# Fitting a minibinder to a DUF6924 protein

The target is a DUF6924 domain-containing protein from Dactylosporangium, and the sequence used here may be a single domain of it.

Target sequence: MLPEVSEEHGLLVRTDFSDDAAWDELCVHLQQILDNIHAILLPIDNPDHVGLTPAGLAGRITQSDVSHAFLADHVTFSDPERPLVAVDLYDDPGRAVRVTPAGFLNVQAGLTAGNVLFWEIAAHWTAEQGIYRQGVVSPPPYTNPHL

The starting binder has 71 residues and three helices: MSEREAREFRAEAFPRLVEKHRAQRRRRGLSTELSPRTLRRLAGIALVYVRAAEEQGGDNFFVASLFRPRR

Here is the predicted structure of the unmutated complex.
Amino acid sequence: MLPEVSEEHGLLVRTDFSDDAAWDELCVHLQQILDNIHAILLPIDNPDHVGLTPAGLAGRITQSDVSHAFLADHVTFSDPERPLVAVDLYDDPGRAVRVTPAGFLNVQAGLTAGNVLFWEIAAHWTAEQGIYRQGVVSPPPYTNPHL
Amino acid sequence: MSEREAREFRAEAFPRLVEKHRAQRRRRGLSTELSPRTLRRLAGIALVYVRAAEEQGGDNFFVASLFRPRR
Repeated sequence: MLPEVSEEHGLLVRTDFSDDAAWDELCVHLQQILDNIHAILLPIDNPDHVGLTPAGLAGRITQSDVSHAFLADHVTFSDPERPLVAVDLYDDPGRAVRVTPAGFLNVQAGLTAGNVLFWEIAAHWTAEQGIYRQGVVSPPPYTNPHL
Repeated sequence: MSEREAREFRAEAFPRLVEKHRAQRRRRGLSTELSPRTLRRLAGIALVYVRAAEEQGGDNFFVASLFRPRR
């Protein structure tokens, strides 16, 4: 069972344990990113979660104020871009999209604040296969009109 | 983004986020009373979006979403 989580947290669950140094560096990097919005990274480093899937994670979190979480899985550690798995825990529990650290701030901020819903992100990035890489520069091209 | 739209975005980002966050909490059956810490986080998020609007305008999905009303 996972610890109690609140809206102030960026919840990050480790599911691959092949590279402790990469995990530590990732956690430092993501916390630095969250400092921009005064949020706290809650890294879960428990080997019992090895191989945990988005569906499995969704089955374990029942708190109504936790709408999403992130997984660091084997792809996260094998790909130099360190793409996380963002997991919906509210509208479509277990739905997942890939998000790199460059895009992490906007996804966390938007979902936490209620500016966007998870399905809007998923639909925008071409379902579950898309990777969001938006930092301070433009996101990958999309067709929706903007302001 | 027009100069008018940019000026309006900067003036409205934080209040819009506060209202969107209250709406999200209401939908989830949570209190809409926001703590000082929550308001501080929303202010930080608003600042991120203001900077993104200055750099990327309406091309930023999250900036565009903030101005779009929910149905």

The site centers on the target's helical stretch from Leu105 to Ala113 and the following loop, which includes Gly114, Asn115 and Val116. Nearby lie Glu7, Glu8, Ile37, Tyr90 and a helix bearing Glu120. All structures and effects described here are predictions from a structural model, plausible but never measured.

Each round makes substitutions in the best binder so far, called the working design, and is compared with it.

## The Tyr90 edge and the Ala113 patch

Round 1 combines R28F, E55I and S65Y, and the variant's predicted hold on the target is far looser. The binder's Arg28 originally hydrogen-bonds to the target's Ser67 and lies against Tyr90, while binder residues 55 and 65 make little or no contact. Phenylalanine cannot form that bond, but the model places the variant too uncertainly to single out a cause.

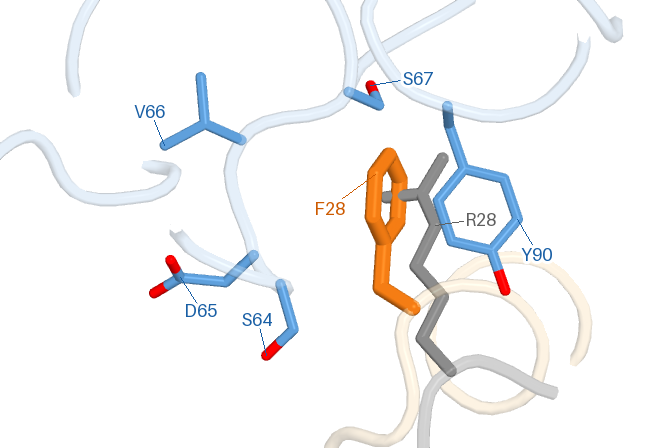
R28F, overlaid on the earlier pose near the target's Ser67 and Tyr90, with the old side chain gray, the new one orange and target residues blue. Throughout, dashed lines are the polar contacts of just the one model drawn; only those that persist from model to model count as bonds in the text.

In round 2, R37Q with I45M should not alter affinity in silico. The binder's residue 37 gives up a salt bridge to the target's Glu8, while Met45 keeps isoleucine's contacts with the target's Ile37, Ala109 and Ala113 and adds Thr112. The pose shifts, trading some hydrogen bonds for others. A flexible, nonpolar chain seems acceptable on this patch.

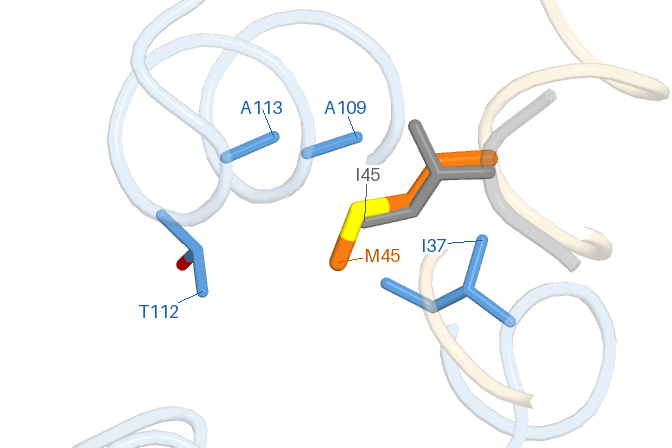
I45M beside the target's Ile37, Ala109, Thr112 and Ala113.

Round 3 pairs L42F with I45F, and the computed effect on binding is detrimental. The binder's Phe42 rests on the target's Ala113 as leucine does, and Phe45 reaches the same residues as methionine in round 2. Among other rearrangements, the binder's Arg40 leaves the target's His38. Two rigid rings may be too much bulk for this surface.

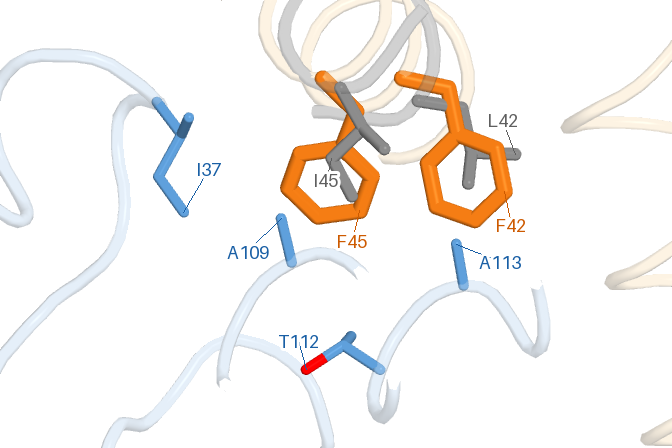
I45F and L42F near the target's Ile37, Ala109, Thr112 and Ala113.

Round 4 brings Q24M, R37Y and L42F, which together appear inconsequential for predicted binding. The binder's Met24 stays against the target's Gly114 but loses glutamine's hydrogen bond to the Leu111 backbone. Its Tyr37 leans on the target's Glu8 without a salt bridge, and Phe42 again meets Ala113. Since L42F is tolerated here, the loss in round 3 may stem from I45F or from the pairing.

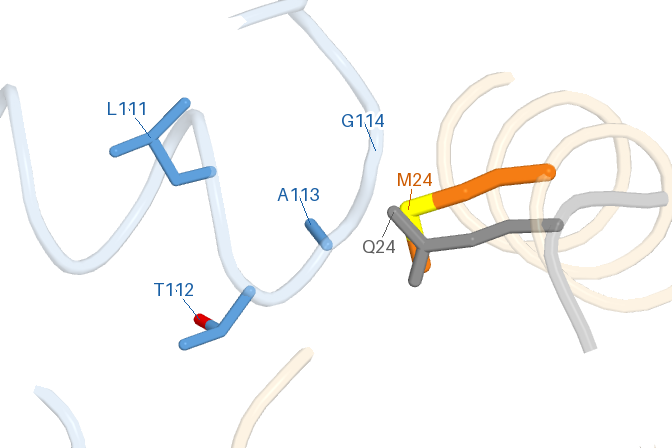
Q24M beside target residues Leu111 through Gly114.

For round 5, R28I with L42Q, the model indicates severely impaired binding. No reliable pose emerges. Isoleucine cannot reproduce Arg28's bond to the target's Ser67, and glutamine puts a polar group where leucine covers the target's Ala113, so either could be responsible.

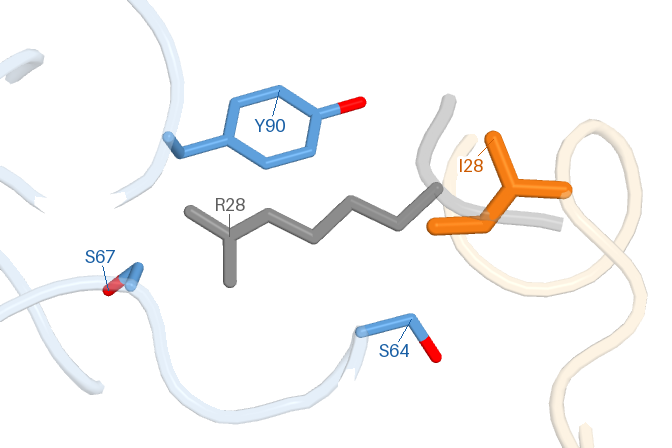
R28I, overlaid on the earlier pose near the target's Ser64, Ser67 and Tyr90.

## Around the target's Asn115

After V48D, Y49V and F62L in round 6, the binder is predicted to bind much more loosely. Its Phe62 originally nestles among the target's Asn106, Val107, Gly110, Val116, Ile121 and Tyr132; leucine keeps only Asn106 and a backbone bond to Asn115. The binder's Val49 loses tyrosine's hydrogen bonds to Gly110 and Asn115, and its Asp48 sets a charge beside the target's Leu105, where valine offers nonpolar contact. All three losses plausibly contribute.

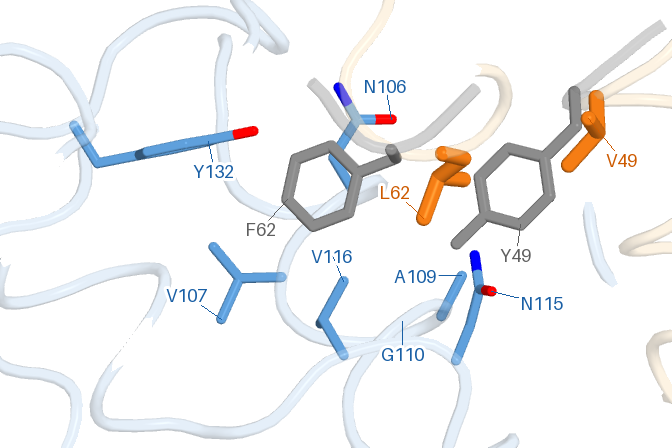
F62L and Y49V near the target's Asn106, Gly110, Asn115 and Val116.

Round 7 introduces R27K and R70S, and the modelled hold is neither firmer nor looser. The binder's residue 27 only grazes the target either way. Its Ser70 abandons arginine's contact with the target's Leu117 and bonds to the Gly114 and Asn115 backbone, which suggests these are dispensable.

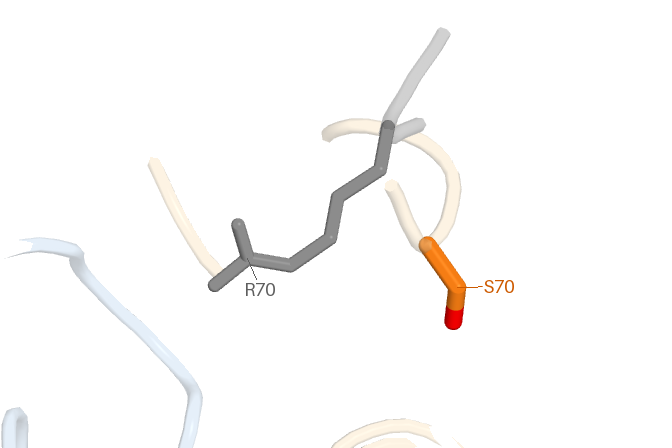
R70S, with the old binder overlaid on the new pose and no target residue close enough to draw.

In round 8, K20R, R27V and R40K should leave computed affinity unchanged. Like lysine, the binder's Arg20 hydrogen-bonds to both the backbone and side chain of the target's Asn115. Its Lys40 still lies against the target's His38, though without arginine's hydrogen bond, and Val27 remains marginal. The two swaps between basic residues preserve charge and most contacts.

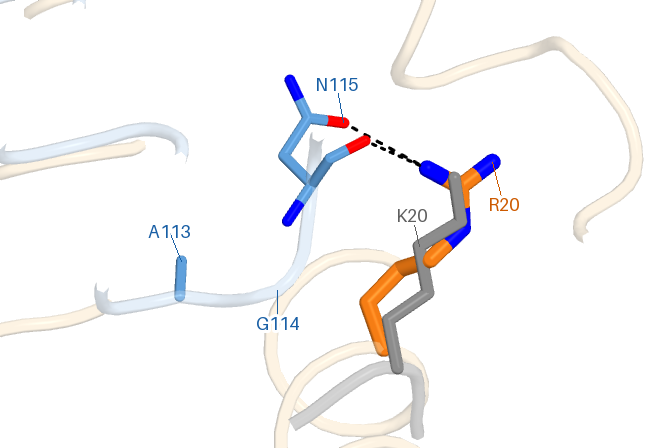
K20R beside the target's Ala113, Gly114 and Asn115.

Round 9 tries K20W with Q56I, and the predicted effect is strongly detrimental. The variant has no dependable pose. The binder's Gln56 scarcely reaches the target to begin with, so the likelier cause is replacing Lys20, a slender hydrogen-bond donor to the target's Asn115, with a bulky ring, though the pair is not separated.

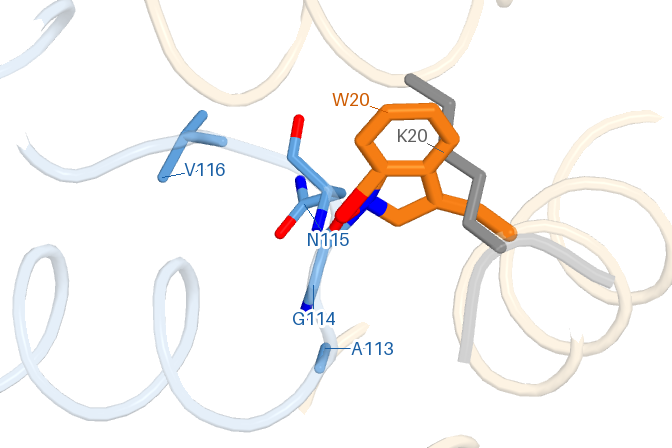
K20W near target residues Ala113 through Val116.

## Helix 2 and its neighbors

Round 10 makes L42M, E55V and D59S, which appear to have no bearing on modelled binding. The binder's Met42 covers the target's Ala113 much as leucine does. Its residue 55 stays clear of the target, and Ser59 only comes within brushing distance of the target's Val137 and Ser138.

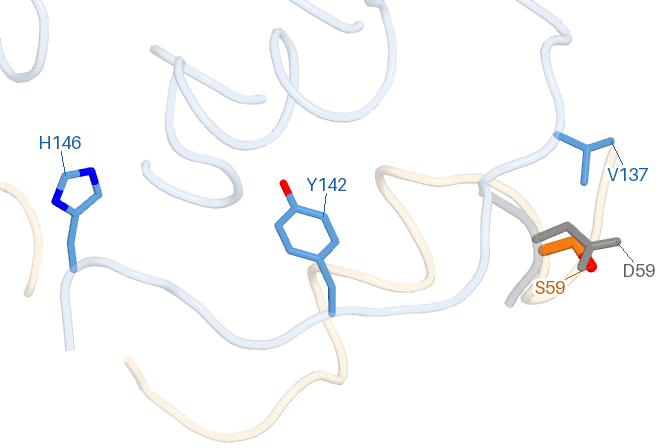
D59S near the target's Val137, Tyr142 and His146.

For round 11, I45M with R70L, the model reports unaltered binding. The binder's Met45 keeps the target's Ile37 and Ala109 but exchanges Ala113 for Thr112. Its Leu70 loses arginine's contacts, and its Tyr49 slips away from the target's Asn115. Both substituted positions again seem forgiving, and the starting binder remains the working design.

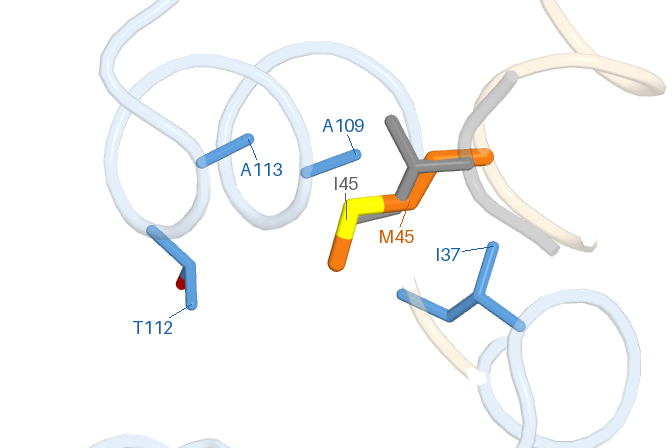
I45M against the target's Ile37, Ala109, Thr112 and Ala113.

After R41M and S65M in round 12, the binder is expected to bind tighter. Its Met41 gives up arginine's salt bridge to the target's Glu7 and instead lies against Glu7, Glu8 and Thr112. Its Met65 reaches the target's Val116 and Glu120, where serine makes almost no contact. The added packing may outweigh the lost charge pair, although neither substitution is tested alone. This variant becomes the working design.

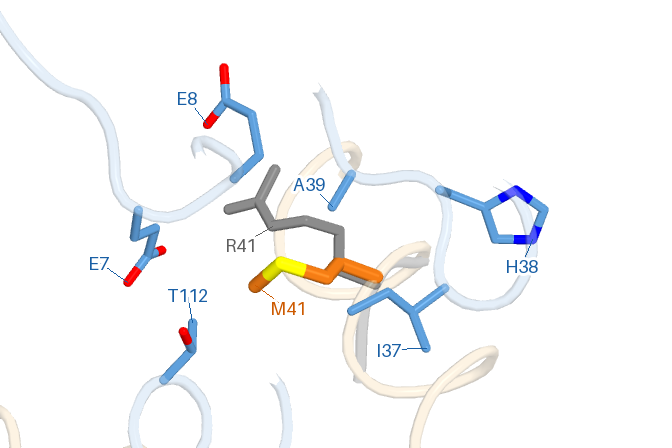
R41M near the target's Glu7, Glu8, His38 and Thr112.

## Helix 1 and the connecting loops

Round 13 adds L30R and Q56N, and the predicted hold is about as firm as before. The binder's Arg30 keeps leucine's contact with the target's Asp65 and gains a salt bridge to Glu7, while Asn56 loses a faint touch on the target's Gln134. Exposed charge pairs compete with water, which may explain the lack of gain.

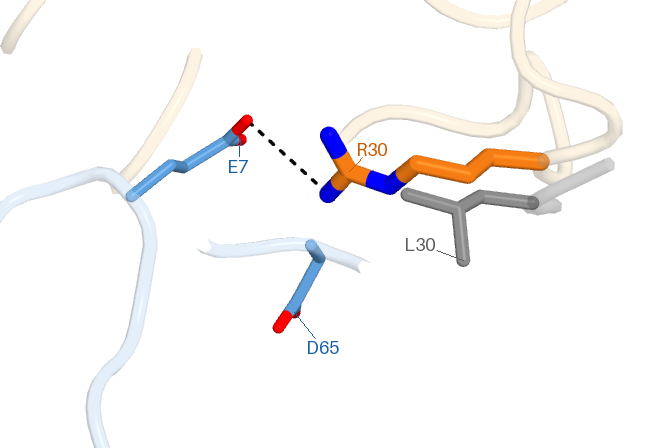
L30R beside the target's Glu7 and Asp65.

In round 14, Q24K with R28H should not change affinity in silico. In the working design, binder residues 24 and 28 simply rest on the target's Gly114 and Tyr90. Lys24 adds hydrogen bonds to the target's Ser67 and the Leu111 and Thr112 backbone, while His28 keeps Tyr90, touches Ser67 and bonds to the Ser64 backbone. These polar replacements fit without evident benefit.

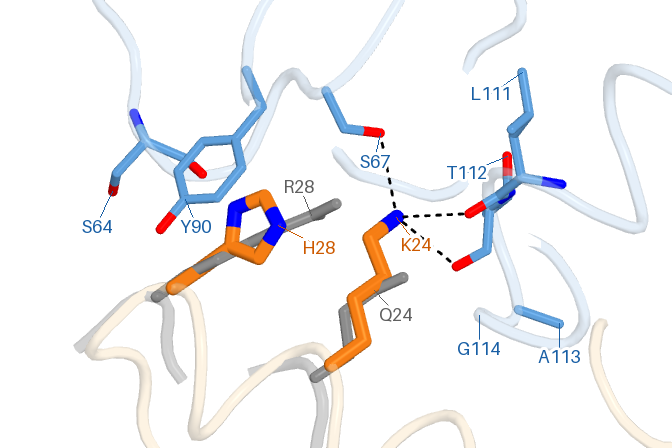
Q24K and R28H near the target's Ser64, Ser67, Tyr90 and Thr112.

Round 15 combines Q24K, R28H and Q56N, and the computed effect is neutral. The binder's Lys24 and His28 repeat their round 14 contacts, and Asn56 sits off the target, so shortening that side chain seems immaterial.

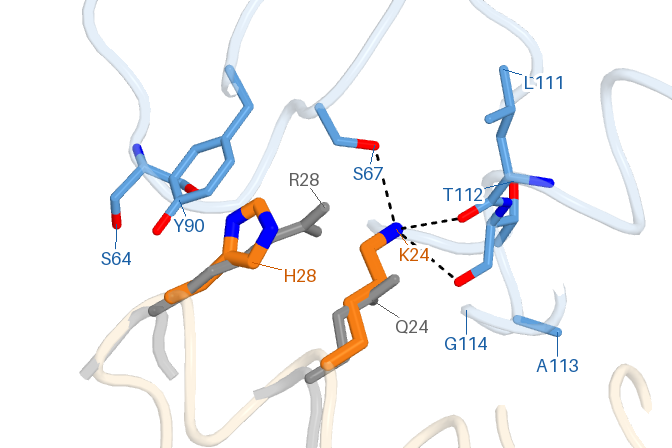
Q24K and R28H beside the target's Ser67, Tyr90, Leu111 and Gly114.

Round 16 uses only Q24K and Q56N, which appear inconsequential for predicted binding. The binder's Lys24 forms the same bonds, Asn56 again makes no lasting contact, and the retained Arg28 reaches the target's Ser64, Asp65 and Val66. Arginine and histidine thus look interchangeable in this setting.

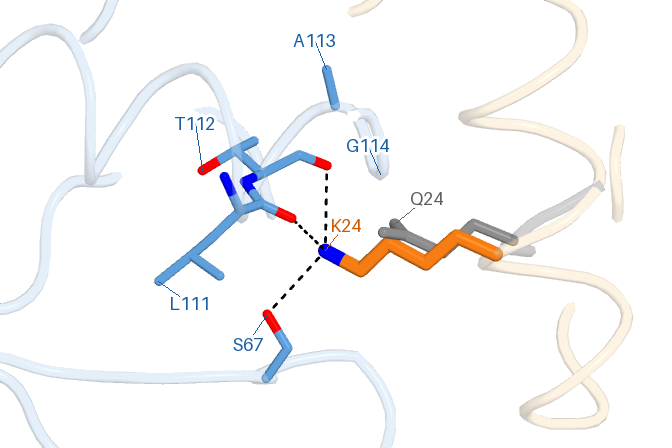
Q24K beside the target's Ser67, Leu111, Thr112 and Gly114.

For round 17, P15A with L30R and Q56N, the model indicates improved binding. The binder's Arg30 again pairs with the target's Glu7, and Asn56 stays clear. The only difference from round 13 is P15A, yet neither proline nor alanine there makes steady contact, so the contacts do not explain the gain. Proline disrupts helices, and alanine may steady the binder's first helix. This variant becomes the working design.

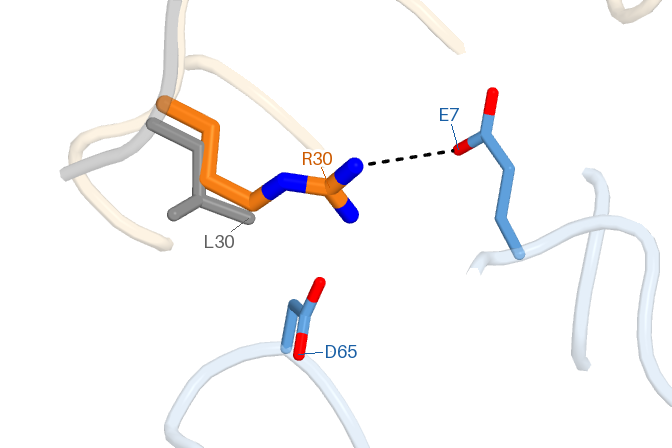
L30R with the target's Glu7 and Asp65.

## What the target wants from a binder

The best design overall comes from round 17. It carries P15A, L30R, R41M, Q56N and S65M, and is predicted, with a confidently modelled interface, to bind better than the start.

Final sequence: MSEREAREFRAEAFARLVEKHRAQRRRRGRSTELSPRTLRMLAGIALVYVRAAEENGGDNFFVAMLFRPRR

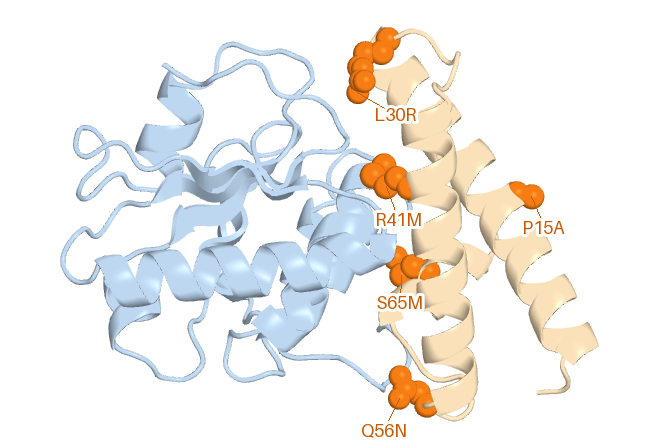
The final complex, with the target pale blue, the binder pale orange and side chains that differ from the start as orange spheres.

The predictions favor a nonpolar center. On the binder, that means phenylalanine at 62 among the target's Val107, Val116 and Tyr132, valine at 48 on Leu105, isoleucine or methionine at 45, and leucine, methionine or phenylalanine at 42 on Ala113. Methionines at binder positions 41 and 65 are favored as a pair, as is alanine at 15 within helix 1, at least alongside Arg30 and Asn56.

Around that center, the predictions favor hydrogen-bond donors: lysine or arginine at binder position 20 and tyrosine at 49 for the target's Asn115, and arginine or histidine at 28 near Ser67 and Tyr90. The binder's unchanged His21 and Arg25 engage the target's Glu7, while its positions 24, 27, 37 and 70 tolerate variety.

The changes to avoid, each seen only in combination, are tryptophan at binder position 20, phenylalanine or isoleucine at 28, glutamine at 42, aspartate at 48, smaller side chains at 49 and 62, and paired rings at 42 and 45. Extra polar contacts at the rim are not enough to improve predicted binding.